# Substitutions in a nanobody designed against an acyltransferase

The target was 1-acyl-sn-glycerol-3-phosphate acyltransferase from Synergistota.

Target sequence: MNLFNRVFYFFVKWFFFIALKVYNRLSITWTEDLPSRNVIVAANHTSNLDPVIMGAVFPRRLRYLAKEELFRPFLFGSAIRALGSIPVKRSDNQSAASALRTFLKLLESGENVLIFPEGGRSTDGRMQPLEGGVALIALKAGAPIVPAFITGAFEAMPPGRRWVKPGKLSITFGEAINTADYGKFGGEARGRLLNDLSDIFASFESGARRG

Starting nanobody, numbered sequentially along the chain: QVQLVESGGGLVQAGGSLRLSCAASGRALYLMNMGWFRQAPGKEREIVGAIRLVRGNTYYADSVRGRVTISRDYAQNTVYLQMNSLKPEDTAVYYCAAHYRAGSRFYTSPSAYKYWGQGTQVTVSS

Modelled complex:
């Protein structure tokens, strides 16, 4: 990344971080230190605001897939591209297999990736069942998964809204899940990893409701 | 910074009961899993049981199964170890321990637990 793109990245990141801190009173919780290697961040998804929150907060550049339409406004499109967003064409049906290959290539190249393992945004603001792709990617790449849970984003910018409301946002990062703990690559390892990931997201959601 | 504080230890006659408490403080406590360990003089630390704070499911070591119950109080972020039918062999320092590792399995090795309390002495007289 050249000097202009690095300066632009840090400016965009800092701008969104300050905006979220001031306007949305963003609260960030880290339970443990991040692994030194590149990671998969797996987060719940309830709002178009979620990748912006993650891009502003995570201390490394995150690569994630976003709809081509989001890149059409010059300033916004430039900002999300700087944060690491990769456009996907509407007519180019990004199949599950194509998305998997893209994430595997990014991880192999040393990039950090952001995956929303629910497969899409929640329509009611509640966590949906996880899809198995995240477990497959993590085990094939040998990459740790950092689980993350965002609260308040659905209320601040629900589907169909273009403006962010002032409201409390929080994000909690859990301990990274090491794929080495799951043994040989295969269906049993994928199933155990997916179950463990589902359990931690259930714990996040239960904790958020009680608090 | 997670901090764990045990209380409730003491002297009790064989056949008696005792309830230990572990008060937890720190960040994202709803992600934390807790265990109770004990160490008798001259022996290694061994697990007594464990609990997932959010889900509430529990594990008990075979040596104490049927005699102990682990429970939680979410309002006070406290975990309890109720011990019944105490035997002189139960005499030990009891430790509260915690970790944030994901998964449905219970970890029984002390090395899997990152955070530890100071310990509380339980003495069971014959």
């Amino acid at each position: 990344m050249n000097l202009f793109n690095r300066v632009f990245y840090f400016f965009v990141k800092w701008f969104f971080f300050i905006a979220l801190k001031v306007y949305n009173r963003l609260s960030i919780t880290w339970t443990e230190d991040l692994p030194s290697r590149n990671v998969i961040v797996a987060a719940n998804h309830t709002s178009n605001l979620d990748p912006v929150i993650m891009g502003a907060v995570f201390p490394r550049r995150l690569r994630y897939l976003a709809k081509e339409e989001l890149f059409r406004p010059f300033l916004f499109g430039s900002a999300i591209r700087a944060l690491g967003s990769i456009p996907v064409k509407r007519s180019d049906n990004q199949s599950a297999a194509s998305a998997l290959r893209t994430f595997l290539k990014l991880l192999e190249s040393g990039e950090n990736v952001l995956i929303f393992p629910e497969g899409g945004r929640s329509t009611d603001g509640r966590m949906q069942p996880l899809e198995g792709g995240v477990a497959l990617i993590a085990l094939k790449a040998g990459a740790p998964i950092v689980p993350a849970f965002i609260t308040g984003a659905f209320e601040a910018m629900p589907p169909g809204r273009r403006w962010v409301k002032p409201g409390k946002l929080s994000i909690t990062f859990g301990e990274a899940i090491n794929t080495a703990d799951y043994g040989k690559f295969g269906g049993e390892a994928r199933g155990r990893l997916l179950n463990d990931l589902s359990d931690i997201f259930a714990s996040f959601e239960s904790g958020a409701r009680r608090g | 910074q997670v901090q764990l504080v045990e209380s409730g230890g003491g002297l009790v006659q064989a056949g008696g009961s005792l309830r230990l408490s572990c008060a937890a403080s720190g960040r994202a406590l709803y992600l934390m899993n807790m265990g109770w360990f004990r160490q008798a003089p001259g022996k290694e630390r061994e697990i007594v049981g464990a609990i997932r704070l959010v889900r509430g499911n529990t594990y008990y070591a075979d040596s104490v199964r049927g005699r102990v119950t682990i429970s939680r109080d979410y309002a006070q972020n406290t975990v309890y170890l109720q011990m019944n039918s105490l035997k002189p062999e139960d005499t030990a320092v009891y430790y509260c321990a915690a970790h944030y590792r994901a998964g449905s399995r219970f970890y029984t090795s002390p090395s899997a637990y990152k955070y530890w309390g100071q310990g509380t002495q339980v003495t069971v007289s014959s």

All structures and binding effects were computed, not measured.

## Round 1: Leu31→Asn

Leu31, in the binder's CDR1, rested against target Phe204. Predicted binding for Leu31→Asn was far worse than for the starting design, which remained the baseline. The variant could not be placed reliably, but a polar amide was probably a poor partner for an aromatic ring.

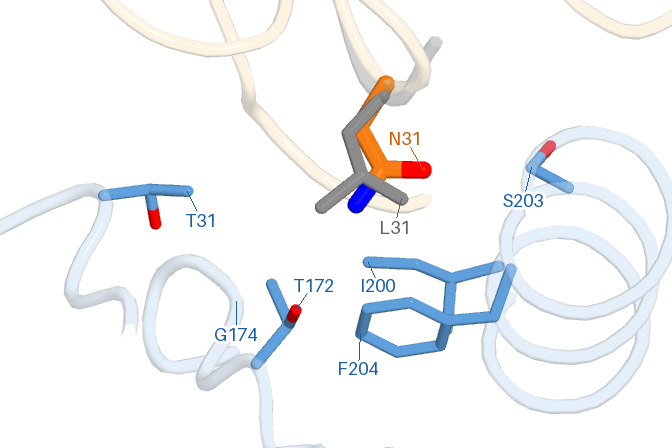
Leu31→Asn laid onto the baseline pose, with the old side chain gray, the new one orange, and target residues including Ile200 and Phe204 blue. Each close-up shows one of several predicted models, with close polar atoms joined by dashes; a bond that most other predictions lack is treated as absent in the text.

## Round 2: Arg55→Ala

Arg55 in CDR2 lay against target Asp199 and formed a salt bridge with it. When modeled, Arg55→Ala appeared to impair binding, and it was dropped. Its pose was uncertain. On this baseline, a methyl group presumably offered the carboxylate nothing to replace its lost polar partner.

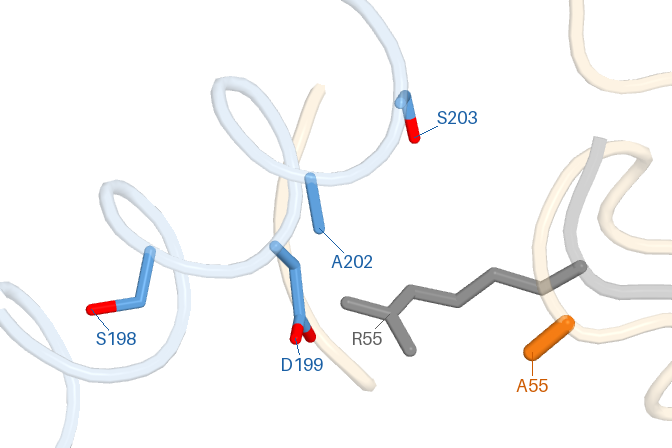
Arg55→Ala laid onto the baseline pose, near target Asp199 and Ser203.

## Round 3: Lys114→Ala

Lys114 in CDR3 packed against target Glu32 and paired with its charge. Lys114→Ala was predicted to render the binder far less potent at binding, so lysine stayed. No dependable pose emerged, suggesting that the salt bridge helped anchor CDR3 to this target loop.

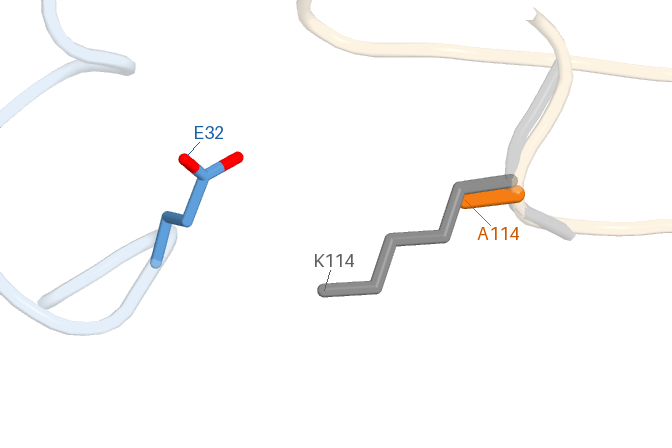
Lys114→Ala beside target Glu32.

## Round 4: Ser104→Asn

Ser104 in CDR3 only grazed target Asp196 and Asp199. Ser104→Asn produced weaker predicted binding and was set aside. The variant had no reliable pose, and serine's faint contacts did not explain the loss.

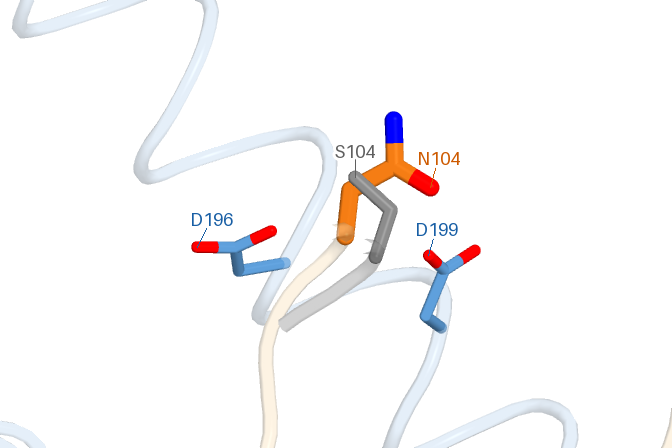
Ser104→Asn laid onto the baseline pose, near target Asp196 and Asp199.

## Round 5: Leu31→Val

This substitution shortened the CDR1 side chain that met target Phe204. The Leu31→Val variant was expected to bind far less avidly than the baseline and was discarded. Its contacts were unresolved. Valine is hydrophobic too, so leucine's reach and shape probably mattered as well.

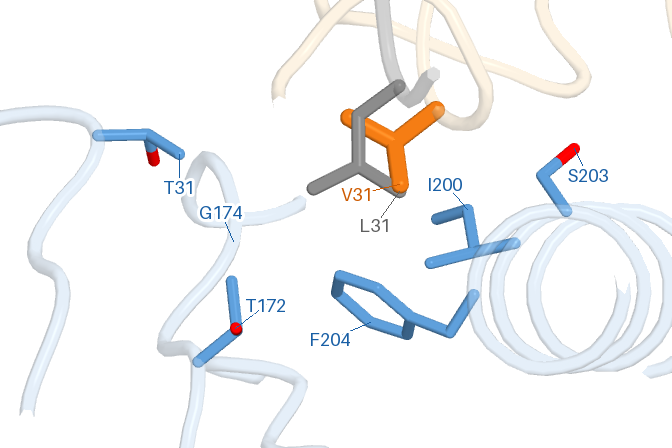
Leu31→Val with target Ile200, Ser203 and Phe204.

## Round 6: Tyr115→Leu

Tyr115 in CDR3 was hydrogen-bonded to target Glu32. In the prediction, the Tyr115→Leu variant seemed to bind far less strongly than the baseline, so tyrosine was retained. The complex was poorly defined, plausibly because leucine had no hydroxyl to offer the carboxylate.

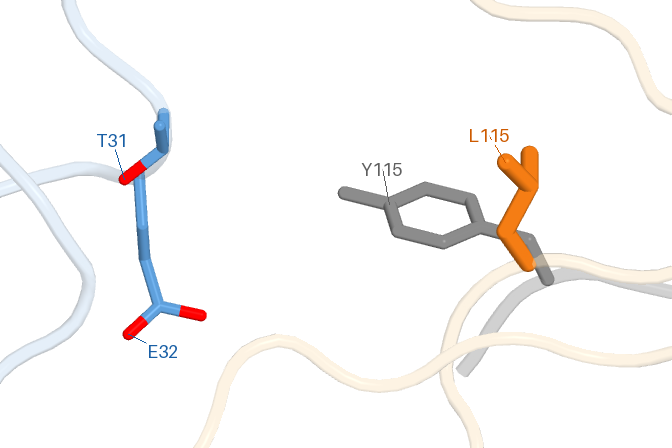
Tyr115→Leu with target Thr31 and Glu32.

## Round 7: Leu31→Trp

A large aromatic residue replaced the binder leucine lying on target Phe204. Computed binding for Leu31→Trp was far worse than for the baseline, which stood. No pose could be trusted. The indole may have been too bulky for a space that fitted leucine closely.

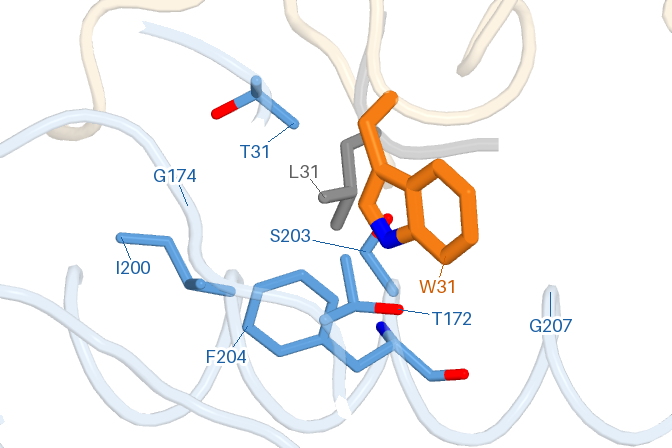
Leu31→Trp with target Ile200, Phe204 and Gly207.

## Round 8: Arg55→Gln + Lys114→His

Binder Arg55 and Lys114 formed salt bridges with target Asp199 and Glu32, respectively. Modeled together, Arg55→Gln + Lys114→His appeared to impair binding, and neither was kept. Placement on the target was uncertain. A mostly neutral histidine might have served Glu32 poorly, but the two effects could not be separated.

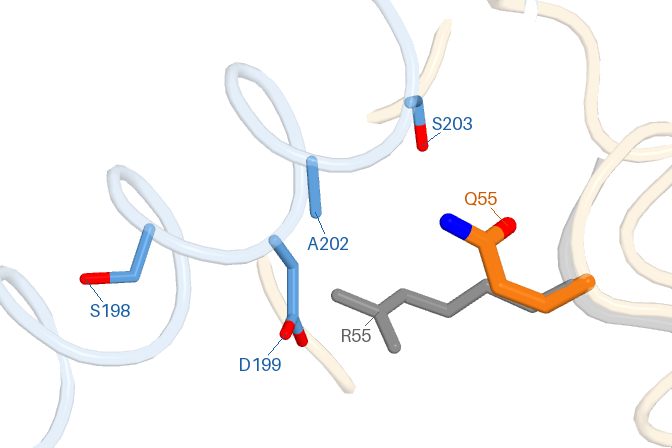
Arg55→Gln laid onto the baseline pose, near target Asp199 and Ala202.

## Round 9: Val54→Ala

Val54 in CDR2 sat against Ser203 on a target helix. Val54→Ala was predicted to make the binder more potent at binding, and this variant became the baseline.

Ala54 still touched Ser203. Elsewhere, binder Tyr30 lost its hydrogen bond to target Thr172, and binder Arg101 lost a backbone hydrogen bond to target Glu175. Binder Arg55 stopped packing against target Asp199 but kept the salt bridge, while binder Arg105 approached the like charge of target Arg192. These shifts did not explain the gain.

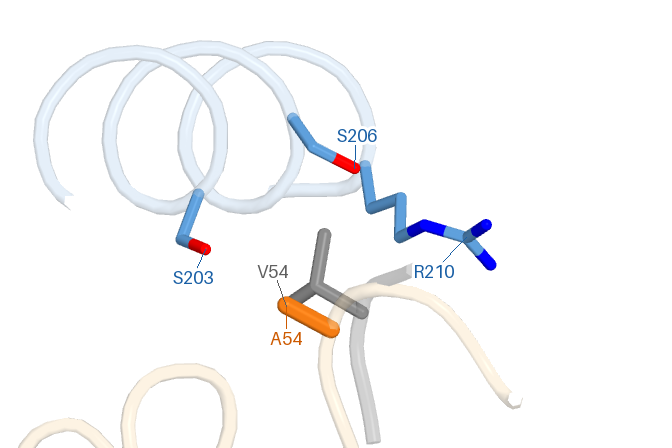
Val54→Ala with target Ser203, Ser206 and Arg210.

## Round 10: Arg55→Lys + Tyr100→Ser

Binder Arg55 paired with target Asp199, and Tyr100 in CDR3 lay across target Thr31 and Glu32. Arg55→Lys + Tyr100→Ser produced much weaker predicted binding, leaving the baseline unchanged. No convincing pose was found. Lysine preserved the charge whereas serine removed a broad ring, making position 100 a plausible cause, though it was never changed alone.

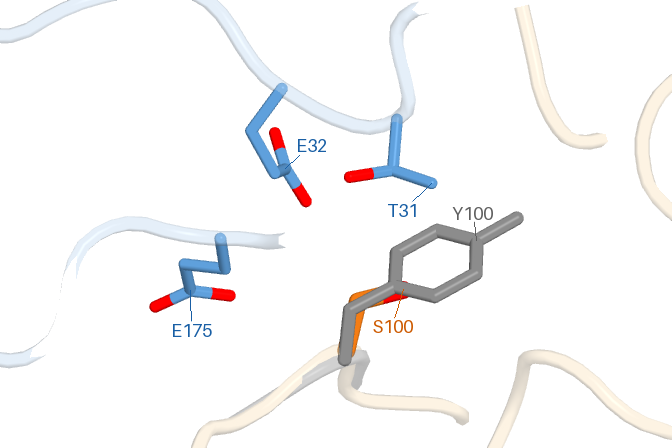
Tyr100→Ser laid onto the baseline pose, near target Thr31, Glu32 and Glu175.

## Round 11: Ala54→Tyr + Arg101→Lys

Binder Ala54 contacted target Ser203, while Arg101 in CDR3 scarcely reached target Glu175. The Ala54→Tyr + Arg101→Lys variant was expected to bind more avidly than the baseline, and both substitutions were carried forward.

Tyr54 now leaned on target Ser206, one helical turn along, and Lys101 formed a salt bridge with Glu175. The ring may have covered more of the helix, and lysine may have positioned its charge better than arginine. Either or both could have supplied the gain.

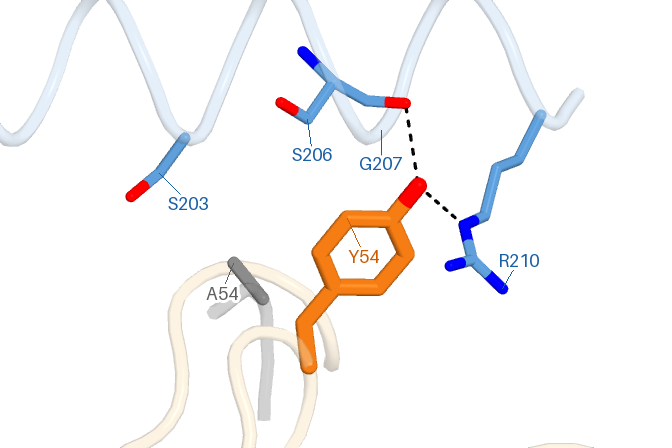
Ala54→Tyr with target Ser203, Ser206 and Arg210.

## Round 12: Ala28→Val + Tyr115→Ile

Ala28 in CDR1 brushed target Thr29, Thr31 and Thr172, and binder Tyr115 met target Glu32 through packing and a hydrogen bond. The modeled Ala28→Val + Tyr115→Ile variant seemed to bind far less strongly than the baseline and was dropped. Its contacts were undetermined. Losing the tyrosine could have sufficed, as in round 6, although crowding by valine was also possible.

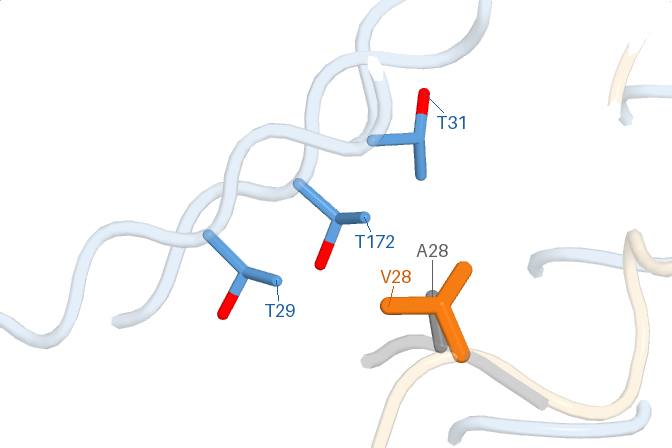
Ala28→Val with target Thr29, Thr31 and Thr172.

## Round 13: Lys114→Ser

Binder Lys114 still held its salt bridge to target Glu32. Predicted binding for Lys114→Ser was far worse than for the baseline, so lysine stayed. As with alanine, no reliable pose resulted. A short, neutral hydroxyl apparently could not stand in for a long, positively charged side chain.

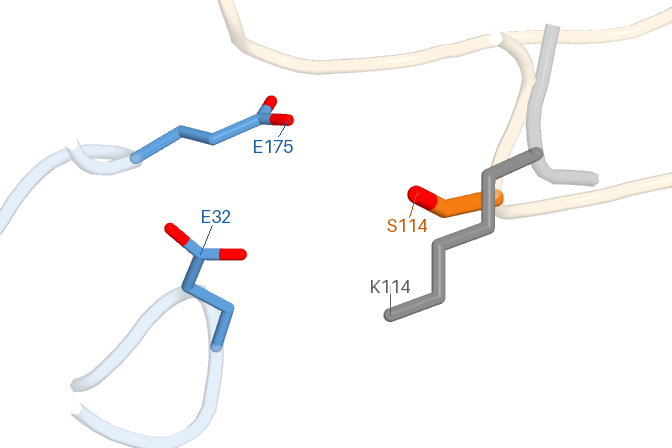
Lys114→Ser with target Glu32 and Glu175.

## Round 14: Arg55→Asn

Binder Arg55 now formed a salt bridge with target Asp199 and hydrogen bonds to that residue's backbone and to target Ser203. When modeled, Arg55→Asn appeared to enhance binding, and it entered the baseline.

Asn55 made only marginal contact with Asp199. However, binder Tyr54 gained packing and a hydrogen bond there, and framework Tyr74 gained a hydrogen bond to target Ser206. The shorter side chain probably let Tyr54 take over at Asp199. That option was absent in round 2, when position 54 held valine, though the difference between alanine and asparagine could also have mattered.

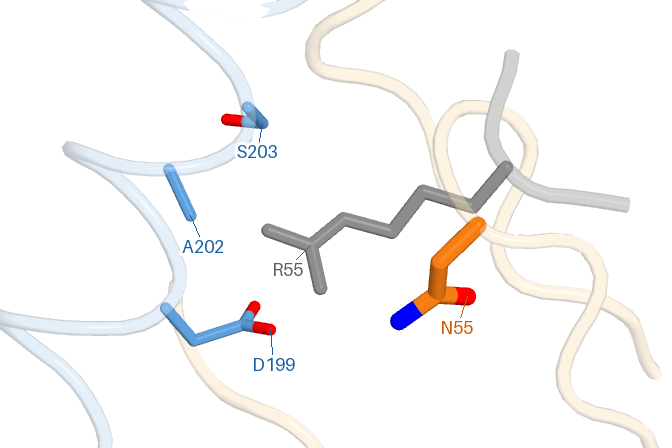
Arg55→Asn with target Asp199, Ala202 and Ser203.

## Round 15: Ala102→Val

Ala102 in CDR3 nestled against target Ile177 and Ile200. Ala102→Val was predicted to leave the binder less potent at binding and was not adopted.

Val102 kept both contacts and added target Asp196, while binder Leu31 gained contact with Ile200. The extra methyl groups may have crowded the site or shielded the aspartate from water, outweighing the added packing.

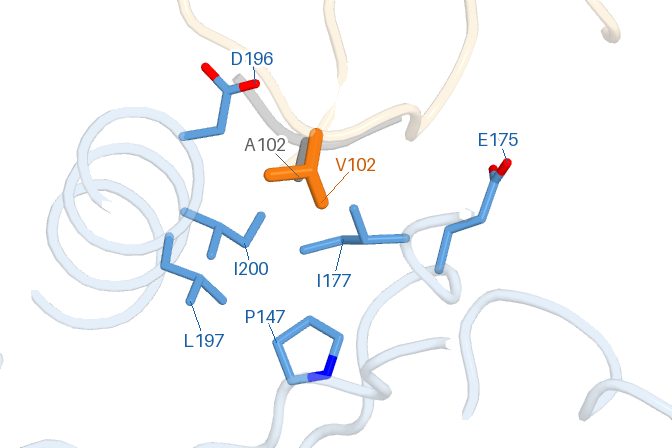
Ala102→Val with target Ile177, Asp196 and Ile200.

## Round 16: Leu31→Arg + Lys114→Tyr

Binder Leu31 rested on target Ser203 and Phe204, and binder Lys114 lay against target Glu32 in a salt bridge. Leu31→Arg + Lys114→Tyr produced far weaker computed binding and was rejected. The pose was unresolved. Putting a charge at a hydrophobic contact and removing one from an ion pair could each have contributed.

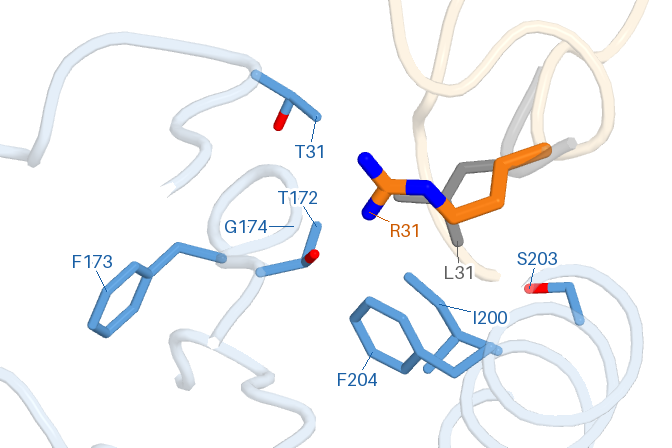
Leu31→Arg laid onto the baseline pose, near target Ile200, Ser203 and Phe204.

## The best design and what the predictions favored

The best design came from round 14 and carried Val54→Tyr + Arg55→Asn + Arg101→Lys. It was predicted to bind far better than the start, with a confidently modeled interface.

Final sequence: QVQLVESGGGLVQAGGSLRLSCAASGRALYLMNMGWFRQAPGKEREIVGAIRLYNGNTYYADSVRGRVTISRDYAQNTVYLQMNSLKPEDTAVYYCAAHYKAGSRFYTSPSAYKYWGQGTQVTVSS

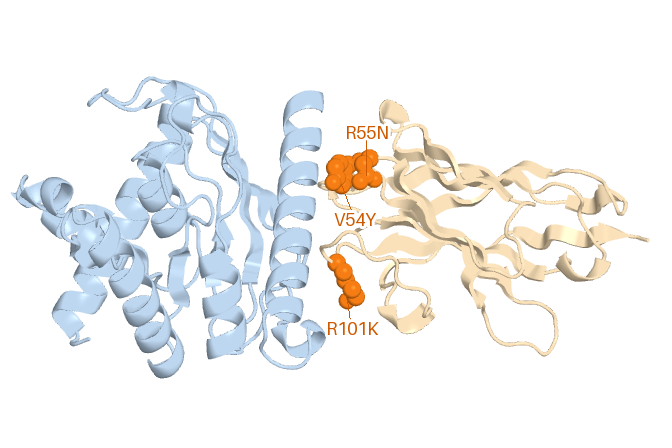
The whole final complex, with the target pale blue, the binder pale orange, and side chains that differ from the start as orange spheres.

At target Glu32, the predictions favored a long, positive side chain at binder position 114 and a hydrogen-bonding tyrosine at 115, with the Tyr100 ring alongside. The hydrophobic contacts favored a close fit: binder Leu31 against target Phe204, and the small binder Ala102 against target Ile177 and Ile200.

CDR2 left more room for change. The favored arrangement put binder Tyr54 along the target helix from Asp199 to Ser206, beside a short, polar Asn55. In the final model, binder Arg52, Lys101 and Arg105 formed salt bridges with target Asp199, Glu175 and Asp196, respectively, although none was tested alone.

The predictions argued against changing the size or polarity of binder Leu31, removing either polar partner of target Glu32, enlarging binder Ala102 or Ser104, and leaving target Asp199 without a polar partner.